# Fitting a nanobody to a DUF7352 domain

A lysine sits on a loop of this DUF7352 domain-containing protein, offering a binder both a positive charge and a long hydrocarbon stem to lean on. Nearby strands add aromatic rings, isoleucines and more lysines. Our binder is a 118-residue nanobody. Every structure and binding effect described here comes from computation, and none from a laboratory measurement.

Target: MKKIFKYPFESNEIIYLPVGAKILSIKLQRGKPVIYAIVNTLVKGIEPYEFIAVCTGEDADKIEDYKFIGTLMFGNNQTYVEHIFYRKVDVVI

Starting nanobody: EVQLQESGGGLVQAGGSLRLSCAASGSISGIYISGWYRQAPGKQREVVAVIFSDGSTRYVDSVKGRFTISRDNAKNTVYLQMNSLKPEDTAVYYCNVLLDTGPPYQEWGKGTLVTVSS

A model of the two together, with the target as the first chain:
Amino acid sequence: MKKIFKYPFESNEIIYLPVGAKILSIKLQRGKPVIYAIVNTLVKGIEPYEFIAVCTGEDADKIEDYKFIGTLMFGNNQTYVEHIFYRKVDVVI
Amino acid sequence: EVQLQESGGGLVQAGGSLRLSCAASGSISGIYISGWYRQAPGKQREVVAVIFSDGSTRYVDSVKGRFTISRDNAKNTVYLQMNSLKPEDTAVYYCNVLLDTGPPYQEWGKGTLVTVSS
């Protein structure tokens, strides 16, 4: 059975998702970053995804092999902005 | 809101054993995947062991044969039995659960420190 799960997120973190997960989006909820993903709750494996943040104006060379997922705008003035990228790491457990 | 509480950490000499517990409190309609993760100083948090809904388990290679993950579904508690501890096992250990309380989500515990002295 597949469901959409919320995963708490912090920048520059490895998140382990069930094998075959589909990453949908990233949002701020009550000031906390979360990732939404479709997962199959019956799979018997997890795989690591690396998430990194690049701020507006920051050197973006490090994201070359990553996929963009979304932008998070922090604070009432939304002046601190992080752009979030991810990749699947090749190790499966 | 669900809270995960780890216990069982502490200081132990190399070769020793510890048993970690993680109890989930709150109204929970489903627990799908439970696991233990660890973070040593200056390193990223890494998976140690997971137990799936059917009871099957997976371990990172460095702990196979030494650590055992198990669960008690009646108590919504997951355990990590750690035997033959090494100084390299020193880390903060976190419980992690993929669960459903109405909205389904992943939740982390606050962590329990394990220190293995040589």
């Amino acid at each position: 059975m597949k469901k959409i799960f919320k995963y708490p997120f912090e920048s520059n973190e490895i998140i382990y998702l069930p094998v075959g997960a589909k990453i949908l989006s990233i949002k701020l909820q009550r000031g906390k970053p979360v990732i939404y993903a479709i997962v199959n709750t019956l799979v018997k494996g997890i795989e690591p995804y690396e998430f990194i943040a690049v701020c507006t104006g920051e050197d973006a060379d490090k994201i070359e092999d990553y996929k963009f997922i979304g932008t998070l705008m922090f604070g009432n003035n939304q002046t601190y902005v992080e752009h979030i990228f991810y990749r699947k790491v090749d190790v499966v457990i | 809101e669900v809270q995960l509480q780890e216990s069982g950490g502490g200081l132990v000499q190399a070769g020793g054993s510890l048993r970690l517990s993680c109890a989930a409190s709150g109204s929970i309609s489903g627990i799908y995947i439970s696991g233990w993760y660890r973070q040593a100083p200056g390193k990223q948090r890494e998976v140690v062991a997971v137990i799936f809904s059917d009871g099957s388990t997976r371990y990172v290679d460095s702990v196979k044969g030494r650590f055992t993950i198990s669960r008690d579904n009646a108590k919504n508690t997951v355990y990590l039995q750690m035997n033959s501890l090494k100084p390299e096992d020193t880390a903060v250990y976190y419980c992690n659960v993929l669960l459903d309380t109405g909205p389904p989500y992943q939740e982390w515990g606050k962590g329990t420190l394990v220190t293995v002295s040589s």

Residues are numbered sequentially along each chain, with no antibody numbering scheme. At the start, the nanobody's CDR2 loop meets that lysine, target K44, while its framework covers target Y16 and I46. CDR3 runs beside the target strand from K3 to Y7, making backbone hydrogen bonds to K6.

Each step mutates the nanobody and compares it with the reference, the best design so far.

## Step 1: D54G and Y59E

D54 rests against target K44 and forms a salt bridge with it, while Y59 only grazes target I93. With both replaced, predicted binding is reduced.

The nanobody docks differently, with G54 making a backbone hydrogen bond to target E10 and E59 brushing target E58. Losing the charge pair may have loosened the original pose. The starting design remains the reference.

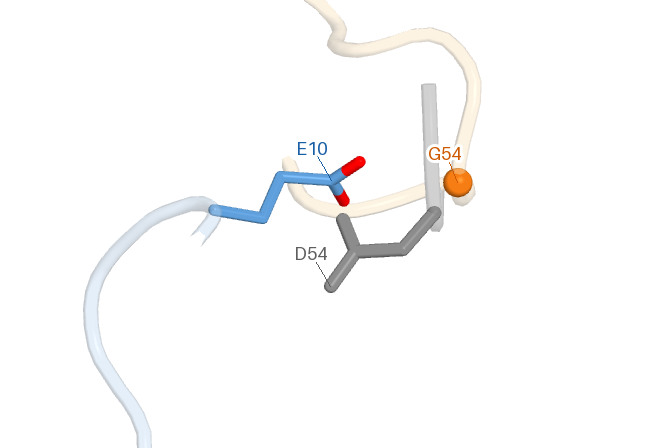
D54G near target E10, with the old binder laid onto the new pose, the old side chain in gray, the new in orange and the target in blue. Dashes in these pictures mark polar contacts in a single prediction; only those that persist from model to model count as bonds in the text.

## Step 2: I33L and F52W

I33, in CDR1, lightly touches target P18, and F52 lies across target K44, G45 and I46. This pair comes out ahead in the prediction, and both mutations join the reference.

L33 now grazes target I46, and W52 covers K44 and G45. A broad ring plausibly suits the flat patch formed by a glycine and a lysine stem. Yet D54 stops packing on K44, and R58 loses a hydrogen bond to that lysine's backbone, so the contacts do not readily explain the gain.

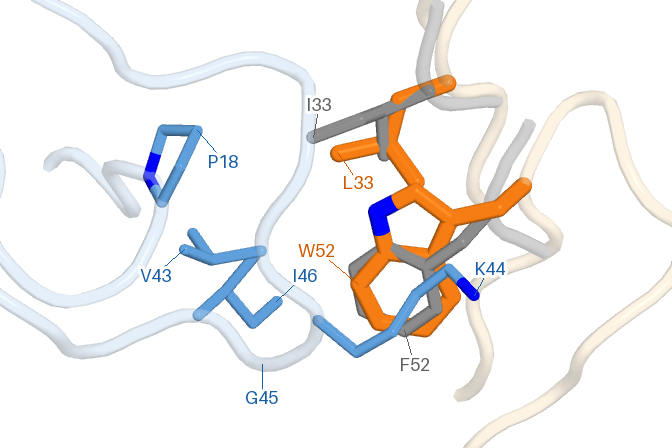
F52W and I33L beside target P18, K44, G45 and I46.

## Step 3: Y32F and Y105F

Both tyrosines give up their hydroxyls: Y32 sits against target T41, and Y105 against target K6. Predicted binding is sharply reduced, and no reliable pose emerges. One of the hydroxyls may matter, but there are no new contacts to judge by.

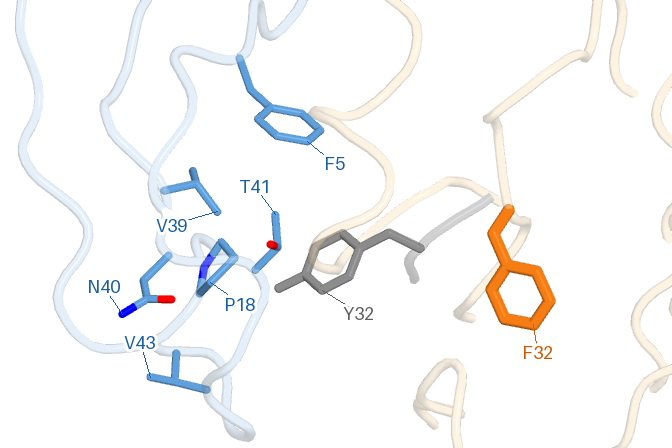
Y32F laid onto the earlier pose, near target F5, P18 and T41.

## Step 4: L98Y and P104Q

L98 nestles against target F5 and Y7. P104 touches target K3 and F5 and pairs its backbone with K6. The variant comes out far behind in the prediction.

The pose shifts, taking Y98 to target Y16 and Q104 to F5 and Y7. The backbone bonds to K6 disappear, as do the salt bridges from nanobody R45 to target E13 and from D100 to target K3. Longer side chains may push CDR3 out of line with the strand.

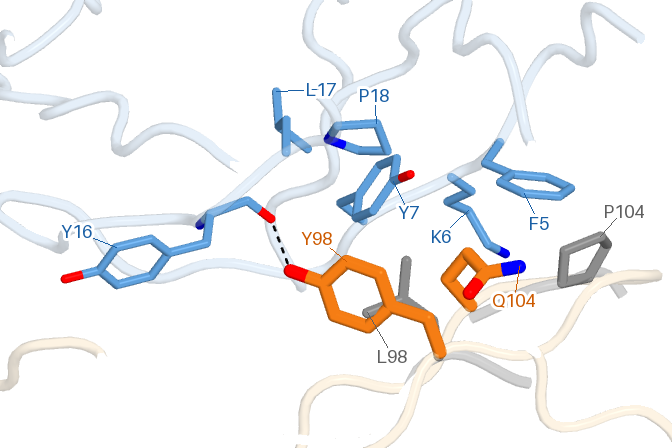
P104Q and L98Y near target F5, Y7 and Y16, with the old binder laid onto the new pose.

## Step 5: Y32G and Y105F

Here Y32 loses the entire side chain that meets target T41, while Y105, against target K6, becomes phenylalanine. Predicted binding is greatly reduced, with no trustworthy pose. Y105F is shared with step 3, but so is the loss of Y32, leaving the cause open.

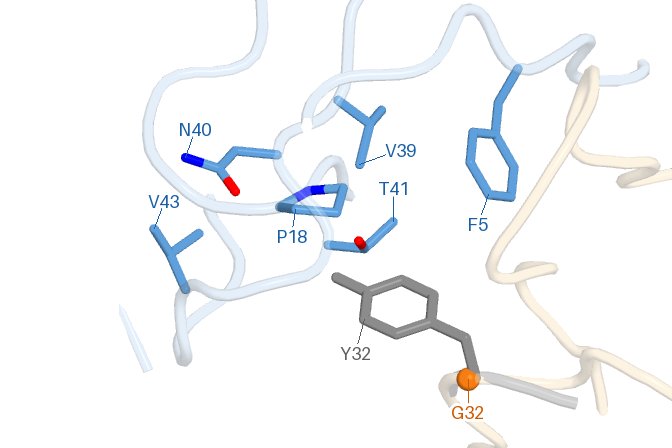
Y32G laid onto the earlier pose, near target F5, P18 and T41.

## Step 6: L99Y and Y105T

L99 makes only glancing contact with target F5, and Y105 leans on target K6. Predicted binding is essentially unchanged, so the reference stays.

Y99 still just brushes F5, and T105 lightly touches F5 and K6. A ring at 105 therefore seems dispensable, at least alongside Y99. Threonine keeps a hydroxyl and is comfortable in strands, and either property could help.

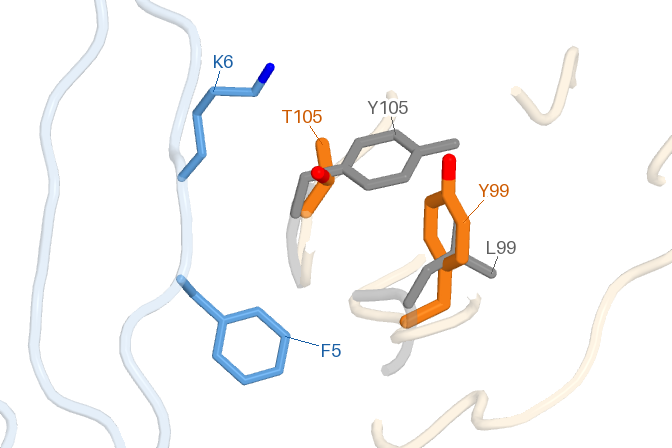
Y105T and L99Y beside target F5 and K6.

## Step 7: S56D and P104A

S56 lies against target K44, while P104 contacts target K3 and F5 and bonds to the K6 backbone. Predicted binding is improved, and the reference takes on both mutations.

D56 keeps its contact with K44 and adds a salt bridge, placing a second acid by that lysine. A104 gives up K3 but retains F5 and the backbone bond. The charge pair is an appealing explanation, though alanine may also fit the strand pairing better than rigid proline.

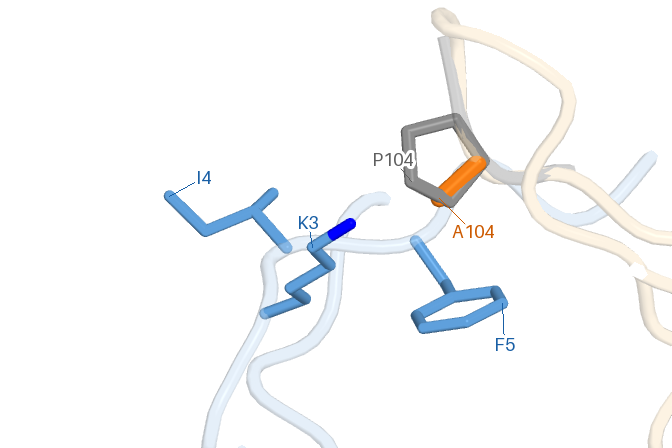
P104A beside target K3, I4 and F5.

## Step 8: Y105F and Q106E

Y105 rests on target K6. Its neighbor Q106 pairs with the K6 backbone and lies against target Y7 and P8. In the prediction, this variant falls far behind.

F105 moves to P8, and E106 only skims P8 and target K32. Nanobody E107 gains a salt bridge to K32, but D100 leaves target K3 and V50 leaves target I46. CDR3 appears to have slipped along the strand.

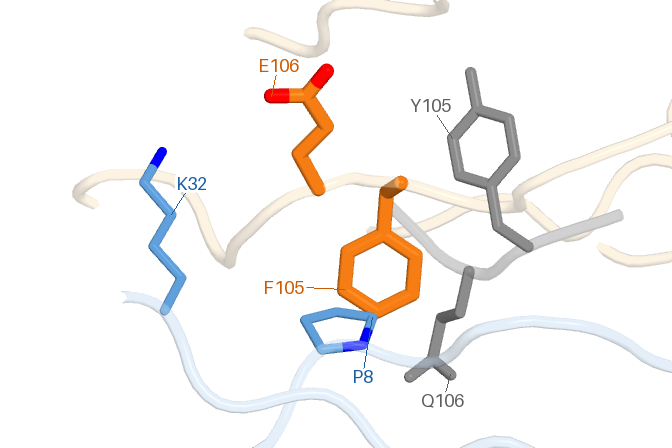
Q106E and Y105F near target P8 and K32, with the old binder laid onto the new pose.

## Step 9: L99S and Q106E

L99, at the edge of target F5, shrinks to serine, and Q106, which contacts target K6, Y7 and P8, becomes an acid. The result is a large reduction in predicted binding.

S99 still grazes F5. E106 trades the backbone bond for a salt bridge with K6, and E107 again finds target K32, while L98 loses target Y7 and V50 loses I46. New charge pairs apparently cannot make up for disturbed strand pairing and packing.

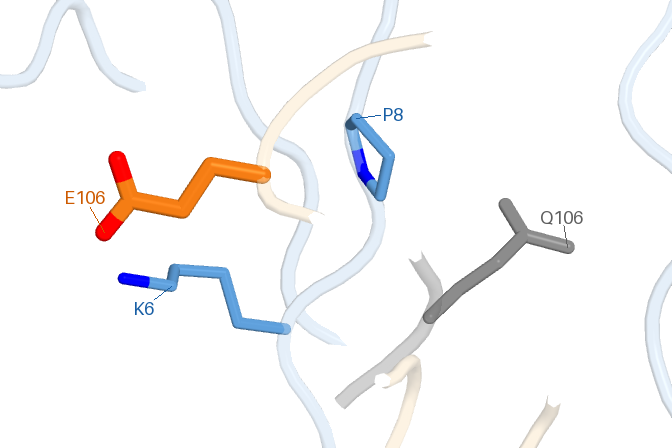
Q106E near target K6 and P8, with the old binder laid onto the new pose.

## Step 10: I28T and Y105F

I28 has no lasting contact with the target, whereas Y105 lies against target K6. Together the mutations leave predicted binding much reduced.

T28 stays clear of the target, and F105 moves to Y7. D100 picks up target T41, but V47 and V50 lose target I46, and L98 loses F5. Y105F is the likelier cause, although I28T could alter the shape of CDR1.

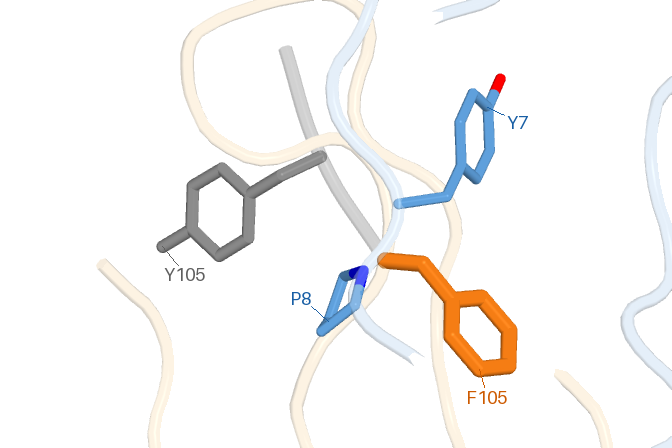
Y105F near target Y7 and P8, with the old binder laid onto the new pose.

## Step 11: I28T and Q106E

The same mutation of the noncontacting I28 now accompanies a change at Q106, the partner of target K6, Y7 and P8. The design comes out far behind in the prediction.

Neither new residue holds a steady target contact, and packing on target I46 and F5 is lost as in step 10. Three designs with E106 have now lost its backbone bond, suggesting that a charge here unsettles the pairing.

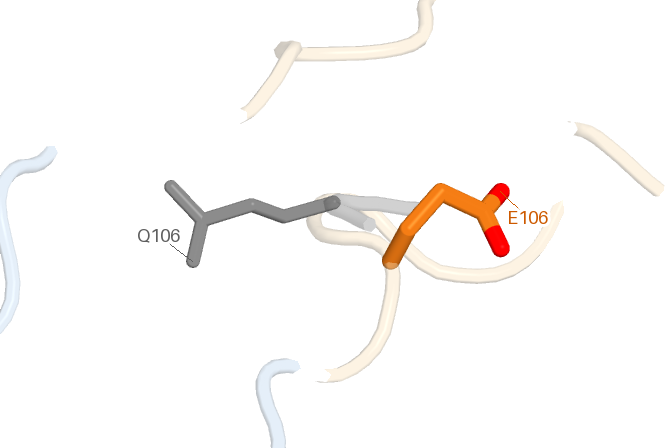
Q106E with the old binder laid onto the new pose and no target residue close enough to draw.

## Step 12: V50I and Y105I

V50 touches target I46, and Y105 touches target K6. With isoleucine at both, predicted binding is heavily reduced and the pose is uncertain. The extra carbon at 50 could crowd I46, or 105 may need a polar group, as the phenylalanine variants also suggest.

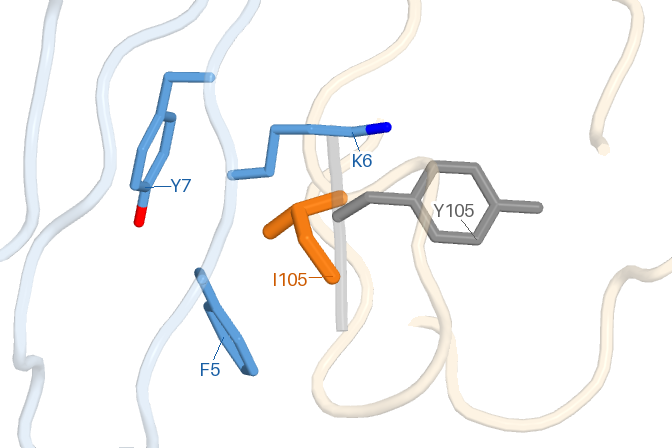
Y105I beside target F5, K6 and Y7.

## Step 13: Y32F and D100R

Y32 contacts target T41, while D100 lies against target K3 and forms a salt bridge with it. The prediction puts this pair far behind, without settling on a pose. Arginine would bring a positive charge up to a lysine, a plausible penalty, though Y32F may contribute.

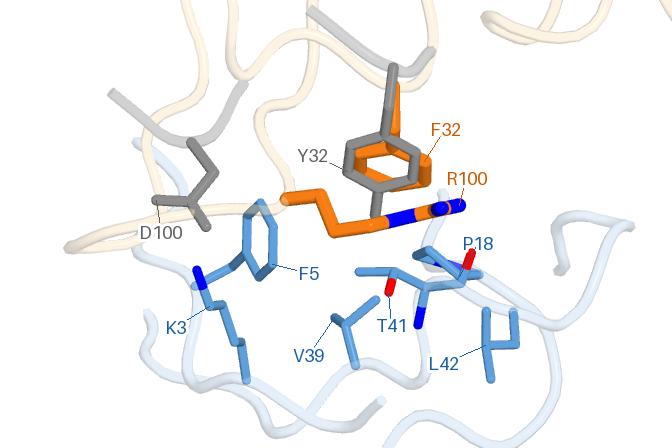
D100R and Y32F laid onto the earlier pose, near target K3, F5 and T41.

## Step 14: L98V and Q106L

L98 sits against target F5 and Y7, and Q106 contacts target K6, Y7 and P8. Predicted binding is strongly reduced, with no dependable pose. Valine may be too short to reach both rings, while leucine removes the polar amide at 106.

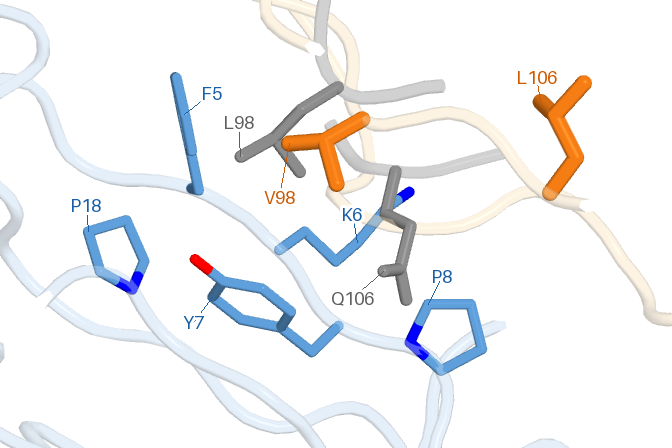
L98V and Q106L beside target F5, K6, Y7 and P8.

## Step 15: W52Q and L98F

W52 covers target K44 and G45, and L98 meets target F5 and Y7. Their replacements come out far behind in the prediction.

Q52 keeps only K44, and F98 turns to target Y16, L17, P18 and I46. D56 stops packing on K44, and D100 loses K3. As with tyrosine in step 4, a ring at 98 ends up by Y16, suggesting that it does not fit leucine's place.

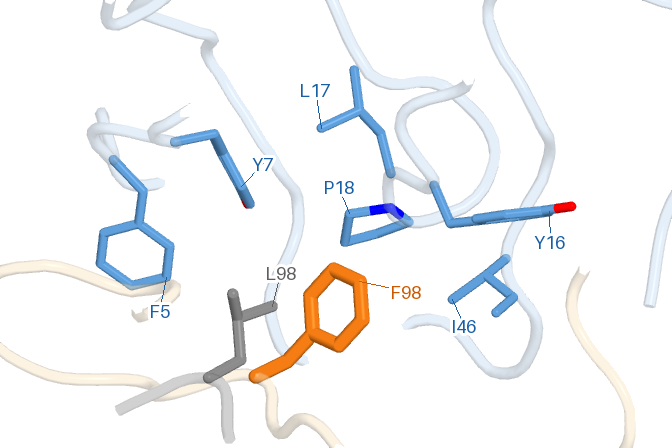
L98F among target F5, Y7, Y16, P18 and I46.

## Step 16: L33F and R58I

L33 just reaches target I46, and R58 rests on target I93. Predicted binding is much reduced, and no convincing pose is found. Phenylalanine might crowd the interface, or isoleucine might lack arginine's reach, but the two cannot be told apart.

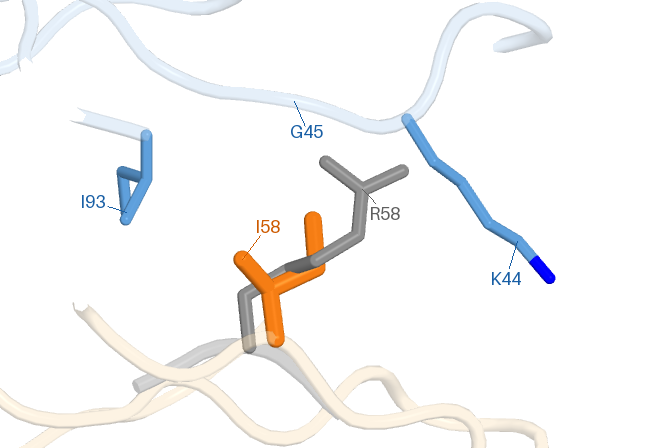
R58I beside target K44, G45 and I93.

## Step 17: W52P and D56Y

W52 lies over target K44 and G45, and D56 forms a salt bridge with K44. This variant lands far behind in the prediction, its pose unresolved. It removes both a broad ring and an acid from around the lysine, and proline could also distort CDR2.

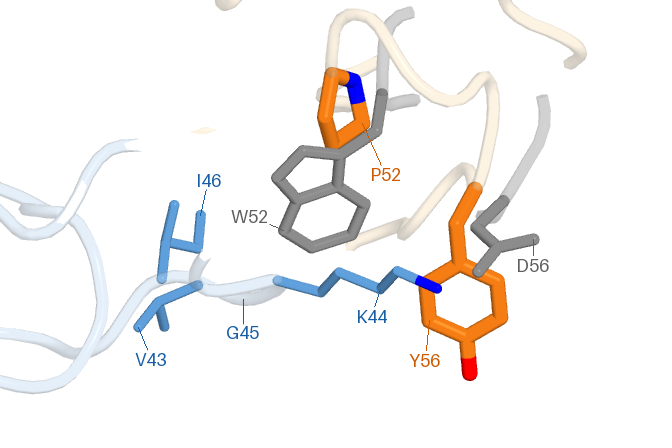
W52P and D56Y beside target V43, K44, G45 and I46.

## Step 18: L99V and A104R

L99 skims target F5, while A104 sits against that ring and bonds to the target K6 backbone. The prediction shows a large reduction in binding.

V99 still skims F5, but R104 merely brushes K6, and V47 and V50 lose target I46. A long, positive side chain probably fits poorly between the target's K3 and K6.

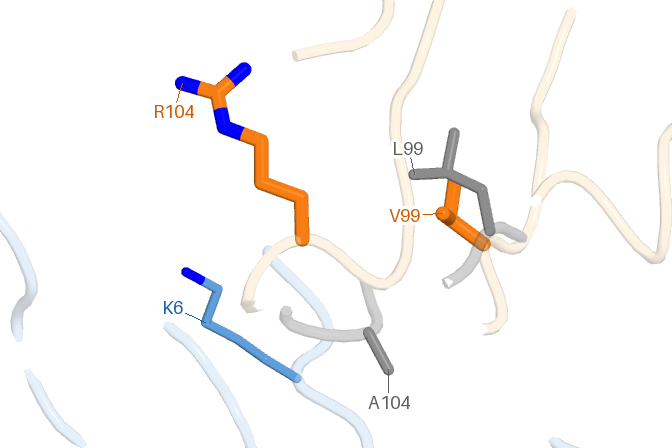
A104R and L99V near target K6, with the old binder laid onto the new pose.

## Step 19: L99R and D100F

L99 lightly contacts target F5, and D100 is the charge partner of target K3. Predicted binding is severely reduced, with no credible pose. As in step 13, the acid is gone and an arginine arrives near a lysine-rich strand, and either could be costly.

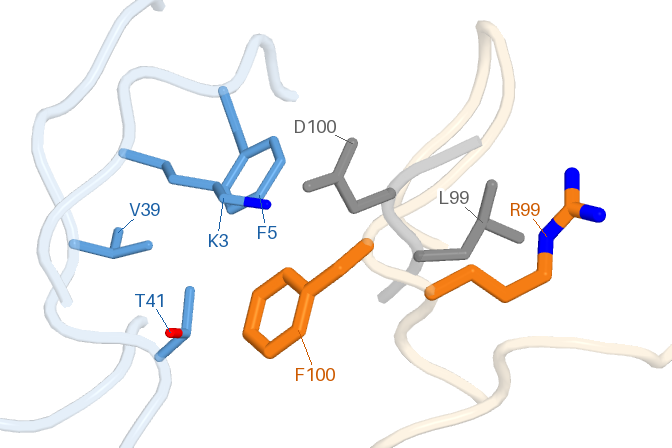
D100F and L99R near target K3, F5, V39 and T41.

## What this target wants

The best design is the reference from step 7, carrying I33L, F52W, S56D and P104A. Its predicted binding is improved over the start, and its modelled interface is moderately confident.

Final nanobody: EVQLQESGGGLVQAGGSLRLSCAASGSISGIYLSGWYRQAPGKQREVVAVIWSDGDTRYVDSVKGRFTISRDNAKNTVYLQMNSLKPEDTAVYYCNVLLDTGPAYQEWGKGTLVTVSS

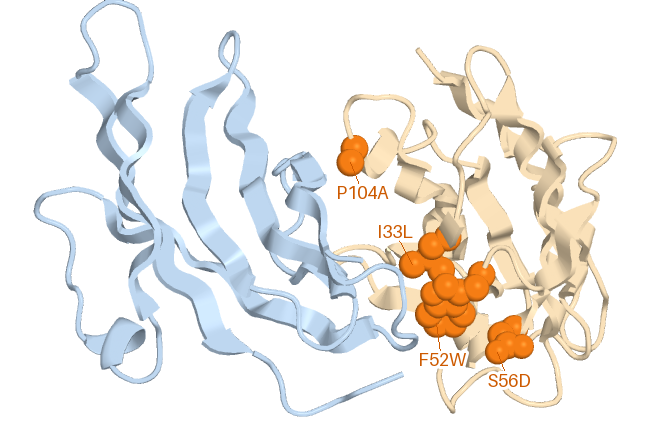
The final complex, with the target in pale blue, the nanobody in pale orange and the mutated side chains as orange spheres.

Since the mutations came in pairs, preferences at single positions are inferences. Around target K44 and G45, the predictions favor a broad aromatic at nanobody position 52 and acids at 54 and 56. They also favor an acid at 100, facing target K3.

Along the target strand, the favored CDR3 has leucine at 98 against F5 and Y7, a compact residue at 104 and glutamine at 106, with the backbones of 104 and 106 bonded to K6. Position 105 seems to accept a hydroxyl-bearing tyrosine or threonine. Elsewhere, the modelled interface rests on nanobody Y32 against target T41, Y37 and V47 against Y16, V47 and V50 against I46, and R58 against I93.

The predictions disfavor resizing L98, long side chains at 104, purely hydrophobic ones at 105, an acid at 106 and arginines near the strand's lysines. They reward keeping the backbone pairing and hydrophobic packing intact, even over gaining a new salt bridge.